# Questions for a Nanobody Facing an MPN Domain

The target is an MPN domain-containing protein, and the sequence below may be one domain of it. MPN domains form a widespread family that includes zinc-dependent enzymes that remove ubiquitin. The binder is a nanobody, a single antibody domain that reaches its target mainly through three loops, CDR1 to CDR3. Both chains are numbered sequentially from the first residue shown.

Target sequence: MIALEEGHIDEIRQHGERDYPFECCGLMLGRFDGGRKNVVETYPISNAREEAAKRNRFLIRPEELMRGEKRAREQGLDVVGFYHSHPDDRAVPSQYDLEHAWPTYSYIVIAVEKGHAADLRSWQMESDRSRFNEEEITGGLLTPERNNHASHHHHTHAFATVRRRRI

Starting binder sequence: QVQLVESGGGLVQAGGSLRLSCGASGTSISGGPAGWYRQASGKQRELVASITSRGYAAYADSVKGRFTISRDNAKNTVYLQMNSLKPEDTAVYYCKALVQSGDTYNYYWGQGTQVTVSS

The site on the target mixes several kinds of surface. Pro62, Leu65 and Met66 form a greasy helical patch, with acidic Glu69 further along. The loop from Trp102 to Tyr105 offers aromatic rings and a threonine. Phe32 and acidic Asp78 lie on strands, and Ser127 to Arg129 form a polar, charged loop.

Nothing here was measured at the bench: the structures are computed, and each effect is judged from a prediction model's own rating of the interface. Each candidate below is compared with the parent, the best design so far.

## 1. Candidate S50L

What happens when Ser50 of the binder, a small polar residue in CDR2, becomes the larger, greasy leucine?

Result: S50L is expected to be a much weaker binder, and the starting design remains the parent. In the parent, Ser50 rests against the target's Trp102. With leucine there, the model can't settle on a placement for the binder, so no new contacts can be read. A plausible inference is that this spot has little room for extra bulk.

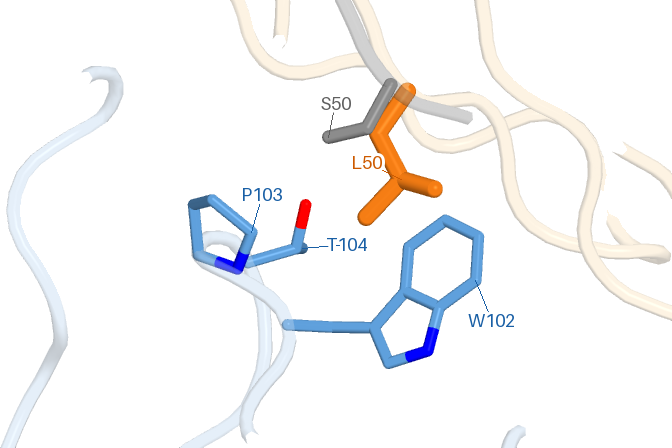
Close-up of S50L near the target's Trp102, Pro103 and Thr104, with the old side chain in gray, the new one in orange and the target's residues in blue. The close-ups each come from a single predicted structure, whose polar contacts are dashed; a bond that most other predictions lack is treated as absent in the text.

## 2. Candidate P33I

Pro33 sits in CDR1, its ring touching the target's Leu65, Trp102 and Tyr105. What does a flexible, branched isoleucine do in its place?

Result: P33I is a better predicted binder and becomes the new parent. Ile33 gives up Leu65 but gains Thr104 while keeping Trp102 and Tyr105. Nearby, the binder's Tyr37 now meets Trp102, Glu46 meets Asp128, and the backbone of Leu47 hydrogen-bonds with that of Ser127. In exchange, Leu47 leaves Arg129, Ser50 leaves Trp102 and Thr52 leaves Thr104. The likely reason is that isoleucine's greasy side chain suits the aromatic surface of this loop.

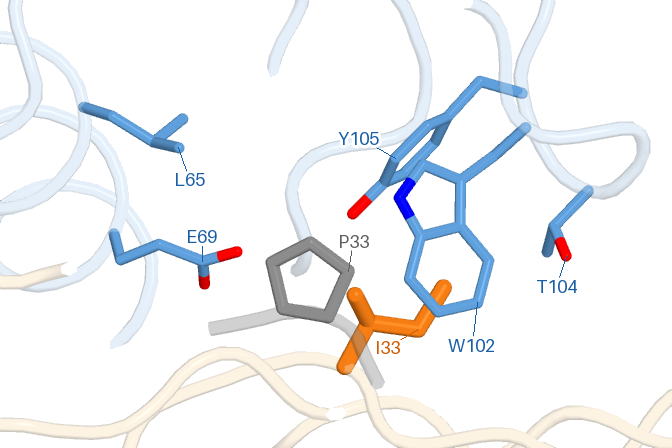
Close-up of P33I with the target's Leu65, Glu69, Trp102, Thr104 and Tyr105.

## 3. Candidate T52S/R54Y/Y56W

Can three neighbors in CDR2 change together, with a smaller hydroxyl residue at 52, an aromatic ring for a charge at 54, and a larger ring at 56?

Result: The triple substitution is computed to be highly unfavorable, so the parent stays. In the parent, Thr52 touches the target's Phe32 and hydrogen-bonds to Asp78. Arg54 lies along Gly76, Leu77 and Asp78, and its backbone hydrogen-bonds to Asp78. Tyr56 covers Phe32 and hydrogen-bonds to the backbone of Gly35. None of these contacts can be confirmed in the candidate, whose placement is uncertain, and the three effects can't be separated.

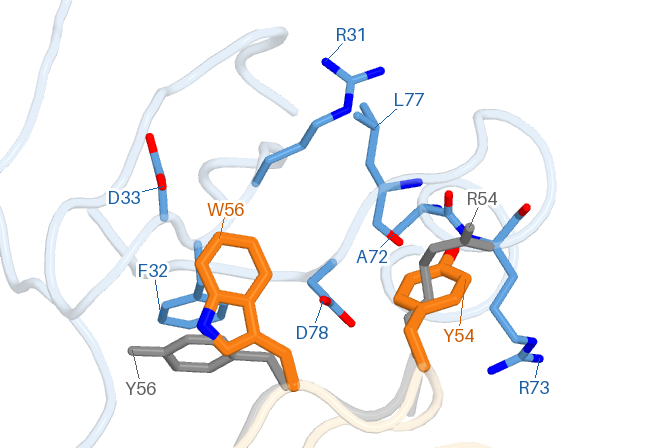
Close-up of R54Y and Y56W, laid onto the parent's pose, with target residues including Phe32, Arg73, Leu77 and Asp78.

## 4. Candidate R54K/D103Y/N106Y

Suppose position 54 keeps its positive charge as lysine, while two polar CDR3 residues, Asp103 and Asn106, become tyrosines. Does the binder gain?

Result: By the model, this candidate is far less likely to bind, and the parent is kept. Arg54 is the only one of the three with substantial contacts, along the target's Gly76, Leu77 and Asp78. Asp103 has no lasting contact, and Asn106 only grazes Pro62. The candidate yields no reliable placement, so the contacts don't show which substitution does the harm.

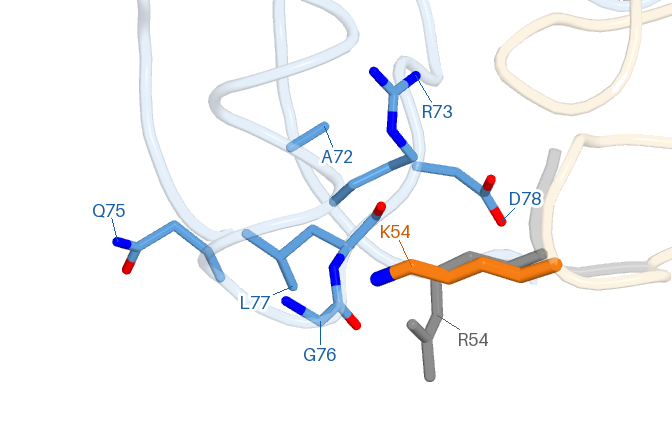
Close-up of R54K, laid onto the parent's pose, with target residues including Arg73, Gly76, Leu77 and Asp78.

## 5. Candidate G31N/G32T/R54E

What if two CDR1 glycines gain polar side chains while Arg54 reverses its charge to glutamate?

Result: The combination is expected to reduce affinity greatly, and the parent carries on. Gly31 had offered a backbone hydrogen bond to the target's Arg73, Gly32 lay at the edge of Glu69, and Arg54 ran beside Asp78. The model finds no dependable arrangement for the new trio. One possible contributor is repulsion between Glu54 and Asp78, both negative, though the glycine changes may matter as much.

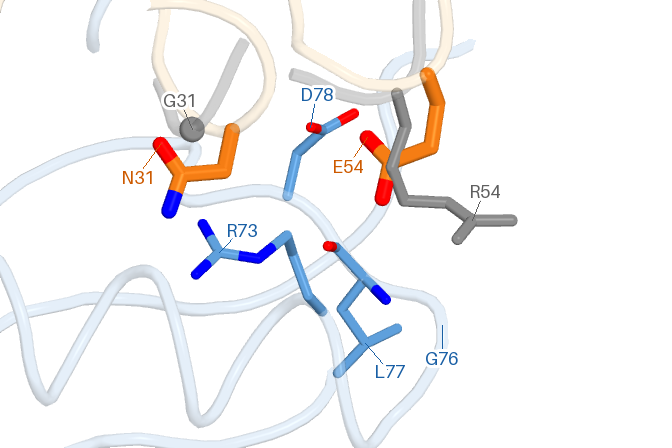
Close-up of R54E and G31N, laid onto the parent's pose, with the target's Arg73, Gly76, Leu77 and Asp78.

## 6. Candidate G32N/I33V/Y56K

Here CDR1 receives an asparagine at 32 and a slightly shorter valine at 33, while CDR2 trades Tyr56 for a charged lysine. Is the interface tolerant?

Result: This is a much poorer predicted binder, and the parent is unchanged. At stake were Ile33's contacts with the target's Trp102, Thr104 and Tyr105, and Tyr56's with Phe32 and the Gly35 backbone. The binder's position is no longer predicted with confidence. Lysine lacks the aromatic ring that faced Phe32, which may contribute, but the three substitutions remain entangled.

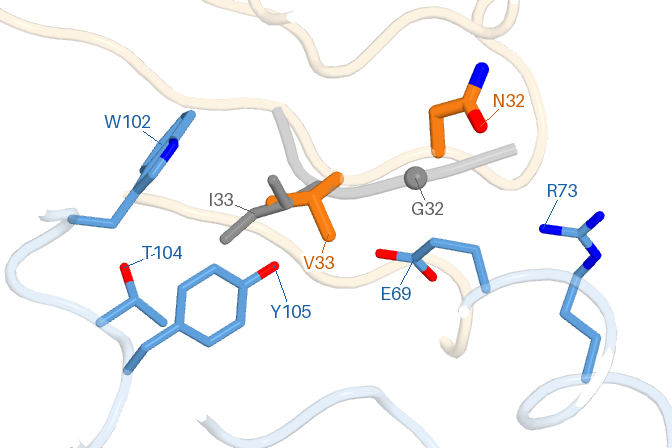
Close-up of I33V and G32N, laid onto the parent's pose, with the target's Glu69, Arg73, Trp102, Thr104 and Tyr105.

## 7. Candidate S50W/Y56F/N106L

Would more greasy surface help, with tryptophan at 50, phenylalanine at 56 and leucine at 106?

Result: No: the candidate is expected to be a far weaker binder, and the parent holds. Ser50 in the parent touches and hydrogen-bonds to the target's Thr104. Tyr56 hydrogen-bonds to the Gly35 backbone, which phenylalanine, lacking the hydroxyl, can't do through its side chain. That loss may play a part, but the model gives no trustworthy pose, and the shares of the three changes are unknown.

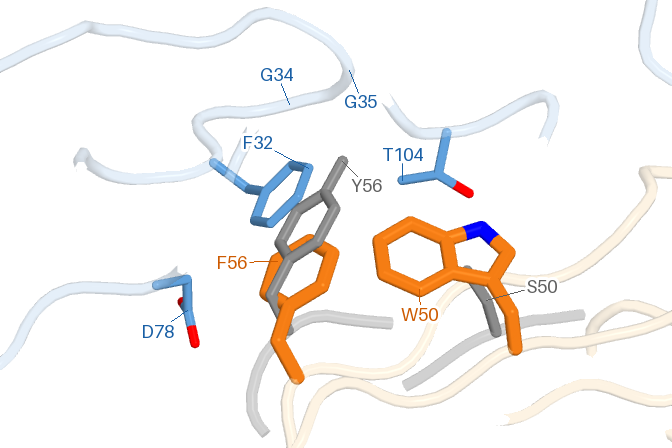
Close-up of Y56F and S50W with the target's Phe32, Gly34, Gly35, Asp78 and Thr104.

## 8. Candidate I33S/T52D

What if polarity rises on both loops, with serine for Ile33 in CDR1 and aspartate for Thr52 in CDR2?

Result: The pair is computed to be strongly unfavorable, so the parent remains. Ile33 had covered the target's Trp102, Thr104 and Tyr105, while Thr52 touched Phe32 and hydrogen-bonded to Asp78. No clear docking emerges for the candidate. Placing a negative Asp52 next to the negative Asp78 plausibly hurts, yet the loss of isoleucine came at the same time.

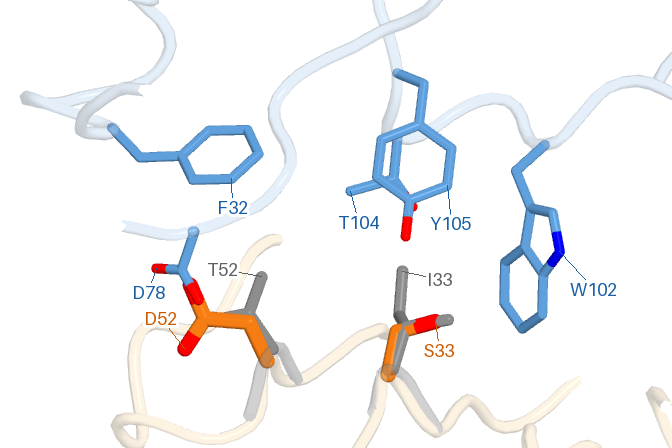
Close-up of I33S and T52D, laid onto the parent's pose, with the target's Phe32, Asp78, Trp102, Thr104 and Tyr105.

## 9. Candidate I33G/Y105A

Now two side chains are cut back, Ile33 in CDR1 to glycine and the binder's Tyr105 in CDR3 to alanine. How much do they matter?

Result: The candidate is less likely to bind, by the model, and isn't carried forward. Gly33 leaves the aromatic loop and only brushes the target's Glu69. Ala105 exchanges Met66 for Pro62 and Glu63. New contacts form from Tyr56 to Thr104, Leu98 to Pro62 and Gln100 to Met66, but Tyr37 loses Arg129, Glu46 loses Asp128, and Leu47 loses its backbone bond with Ser127. The missing greasy side chain at 33 is a likely factor, not a proven one.

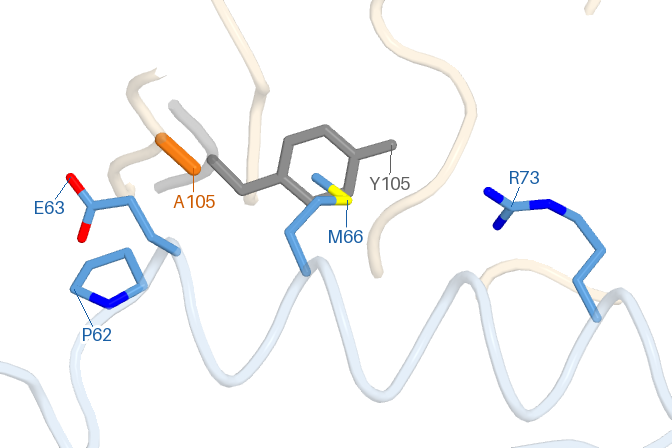
Close-up of Y105A with the target's Pro62, Glu63, Met66 and Arg73.

## 10. Candidate I33V/T52S

Both substitutions are modest, each removing a single carbon. Does the interface notice?

Result: It does, since this pair is a far poorer predicted binder, and the parent stays. Val33 keeps the target's Trp102 and Tyr105 but loses Thr104. Ser52 keeps its hydrogen bond to Asp78 but no longer touches Phe32. Ser50 gains Trp102 and Ala58 gains Pro103, while Gly31's backbone bond to Arg73 and the contacts of Tyr37 with Arg129 and Glu46 with Asp128 disappear. The binder's Asp61 also comes near the target's Glu126, a pairing of like charges that may add to the cost.

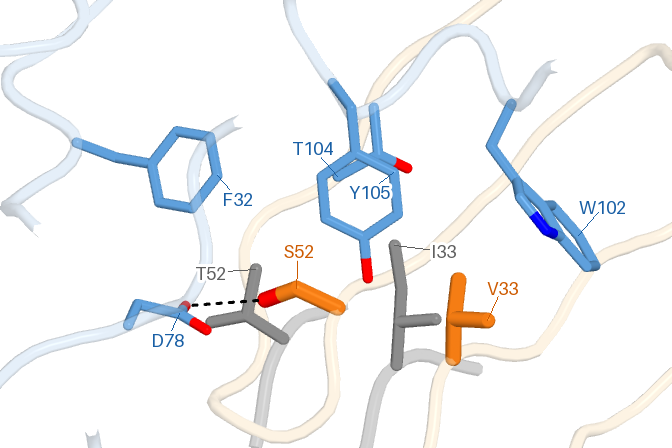
Close-up of I33V and T52S with the target's Phe32, Asp78, Trp102, Thr104 and Tyr105.

## 11. Candidate I33V

With position 52 left alone, what does valine at 33 do by itself?

Result: I33V alone is expected to reduce affinity sharply, and Ile33 stays in the parent. Where isoleucine reached the target's Trp102, Thr104 and Tyr105, valine reaches only Trp102. Its shorter side chain probably covers too little of this loop. Because nothing else changed, the effect belongs to this substitution.

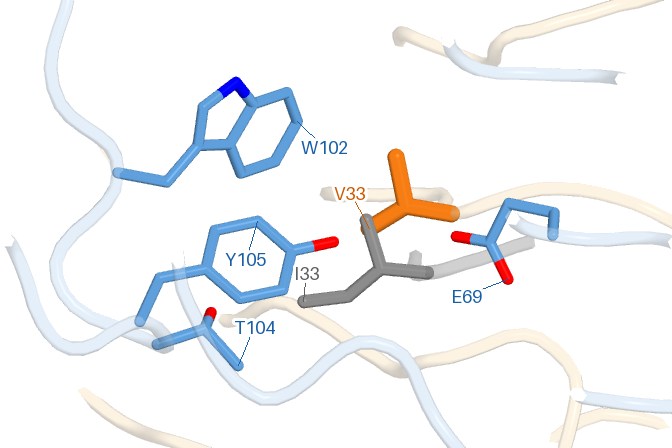
Close-up of I33V with the target's Glu69, Trp102, Thr104 and Tyr105.

## 12. Candidate R54G/Y105R/N106S

What if Arg54 loses its side chain altogether, while in CDR3 Tyr105 becomes a long, charged arginine and Asn106 a small serine?

Result: The triple substitution is expected to enhance affinity, and it becomes the parent. Gly54 sheds the contacts with the target's Gly76 and Leu77 but keeps its backbone hydrogen bond to Asp78. Arg105 touches Pro62 as well as Met66, and Ser106 has no lasting contact. Gly32's backbone now bonds to Glu69, which Ser53 also touches, while Gly31 loses Arg73, Ser50 its touch on Thr104 and Thr52 its touch on Asp78. The surviving backbone bond suggests that the side chain at 54 is dispensable, though credit for the gain is shared among three changes.

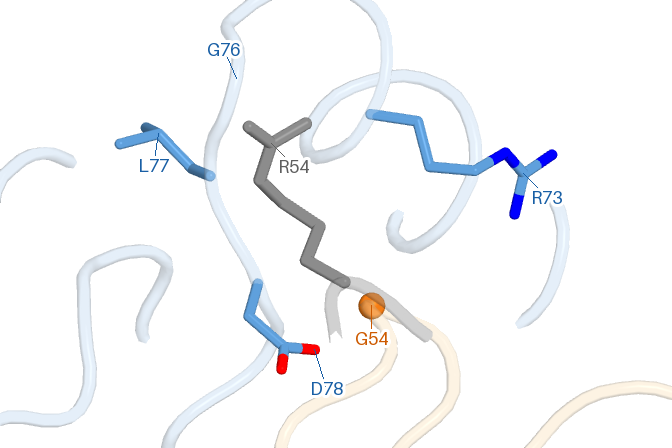
Close-up of R54G with the target's Arg73, Gly76, Leu77 and Asp78.

## 13. Candidate Y56L

Tyr56 has so far changed only in company. What follows when it alone becomes leucine?

Result: Y56L is computed to be very unfavorable, and the parent keeps its tyrosine. Tyr56 covers the target's Phe32 and hydrogen-bonds to the backbone of Gly35. Leucine is greasy but has neither an aromatic ring nor a hydroxyl, which probably explains the damage. The model can no longer say with assurance where the binder sits.

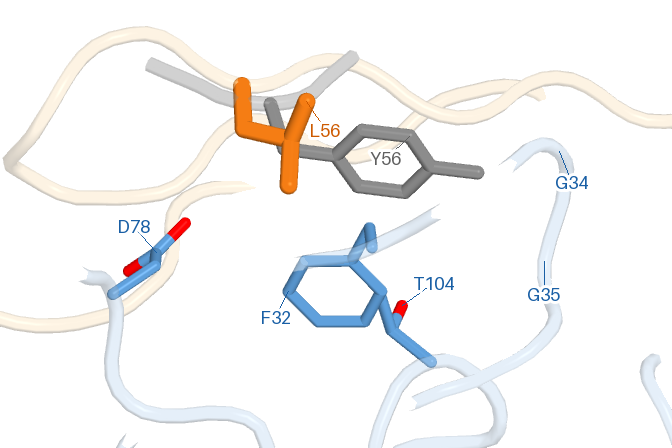
Close-up of Y56L, laid onto the parent's pose, with the target's Phe32, Gly34, Gly35, Asp78 and Thr104.

## 14. Candidate S53N

Ser53 in CDR2 touches the target's Glu69. Does a longer polar side chain, asparagine, do better there?

Result: S53N is predicted to bind about as well as the parent, which is therefore kept. Asn53 touches Glu69 just as serine does, and Tyr56 adds a contact with Thr104. Both residues are polar and uncharged, which may be why the exchange is neutral.

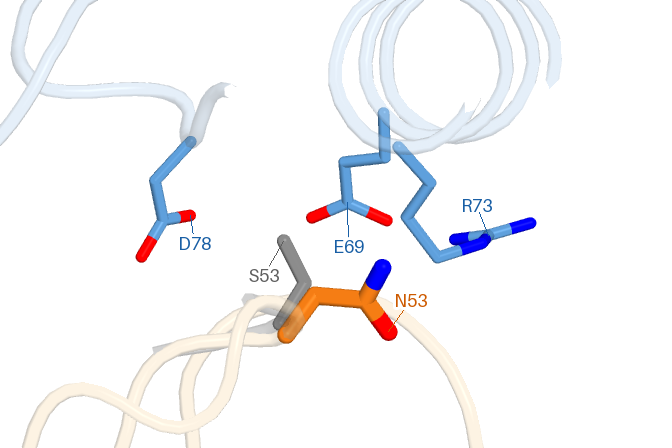
Close-up of S53N with the target's Glu69, Arg73 and Asp78.

## 15. Candidate G32E/K96R/Y107L

What if Gly32 becomes acidic, Lys96 becomes arginine, and Tyr107, whose ring lies on the target's Trp102, becomes leucine?

Result: This candidate is much less likely to bind, by the model, and the parent stands. Glu32 loses the backbone bond to Glu69 and merely skims Leu65. Arg96 keeps Trp102, adds a hydrogen bond to the backbone of Glu99, and remains near the like-charged Arg129. Leu107 touches His100 and Trp102. Leu47 and Ser50 gain Trp102 and Gln100 gains Pro62, but Arg105 leaves Met66. Repulsion between Glu32 and Glu69 could contribute, but no single substitution can be blamed.

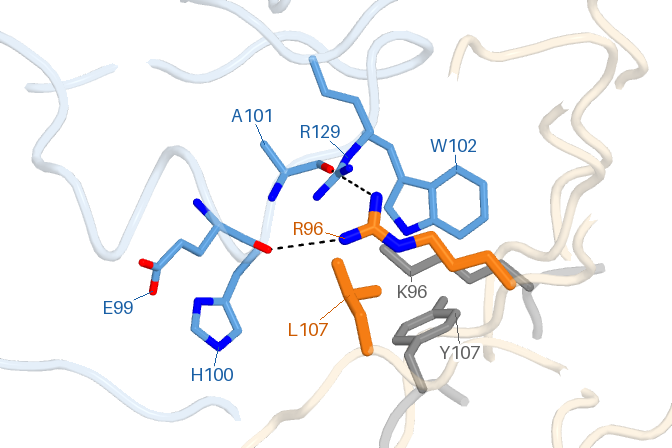
Close-up of K96R and Y107L with the target's Glu99, His100, Ala101, Trp102 and Arg129.

## 16. Candidate I29L/L98A

Neither Ile29 in CDR1 nor Leu98 in CDR3 has a lasting contact in the parent. Can changing them to leucine and alanine matter?

Result: The pair is a better predicted binder and is carried forward. Neither new residue makes a lasting contact either. Elsewhere, the binder's Thr104 gains the target's Leu59, while Gly32 loses its backbone bond to Glu69 and Arg105 loses Pro62 and Met66. These contacts don't explain the improvement, and the two substitutions can't be told apart.

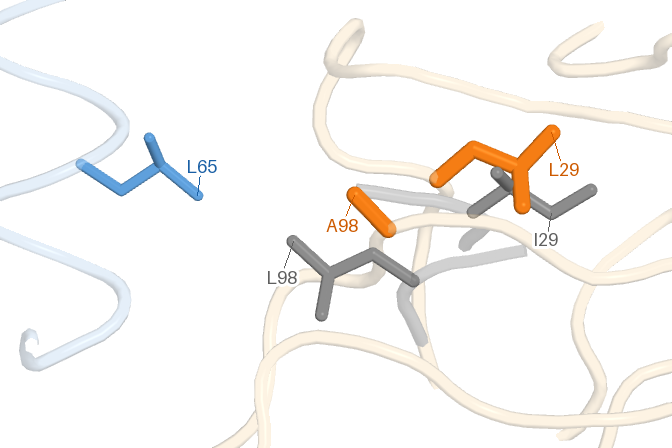
Close-up of L98A and I29L with the target's Leu65.

## The best design

This last parent is the best design overall. It carries I29L/P33I/R54G/L98A/Y105R/N106S and is expected to be a far stronger binder than the starting design.

Final binder sequence: QVQLVESGGGLVQAGGSLRLSCGASGTSLSGGIAGWYRQASGKQRELVASITSGGYAAYADSVKGRFTISRDNAKNTVYLQMNSLKPEDTAVYYCKAAVQSGDTRSYYWGQGTQVTVSS

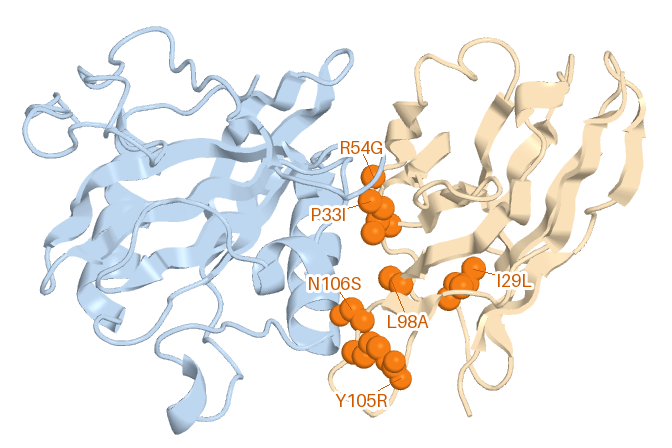
The whole final complex, with the target in pale blue, the binder in pale orange and the side chains that differ from the start as orange spheres.

## What this target wants from a binder

The predictions favor a greasy side chain of the right length at position 33, against the target's Trp102, Thr104 and Tyr105. Isoleucine improves on proline, and valine alone falls well short. Serine and glycine also fail there, though each came with another change.

Position 56 calls for tyrosine, which pairs an aromatic ring for Phe32 with a hydrogen bond to the Gly35 backbone. Leucine alone is predicted to be very costly; tryptophan, phenylalanine and lysine appear only in failed combinations.

At position 50, small and polar looks best. Leucine alone does badly, and tryptophan fails in company. Position 53 accepts serine or asparagine beside Glu69.

At position 54, glycine belongs to a successful trio and keeps the backbone bond to Asp78, while tyrosine, lysine and glutamate appear only in failed sets. Thr52 is best kept, since it touches Phe32 and hydrogen-bonds to Asp78, but its replacements were never tested alone. Adding negative charge near Asp78 or Glu69 is a reasonable thing to avoid, though that too rests on combined changes.

In CDR3, Lys96 and Tyr107 both lie against Trp102 in the best design and are sensible to retain, with the same caution. The gains that came with changes at 29, 98, 105 and 106 are best treated as packages, because the predictions don't show which member of each matters.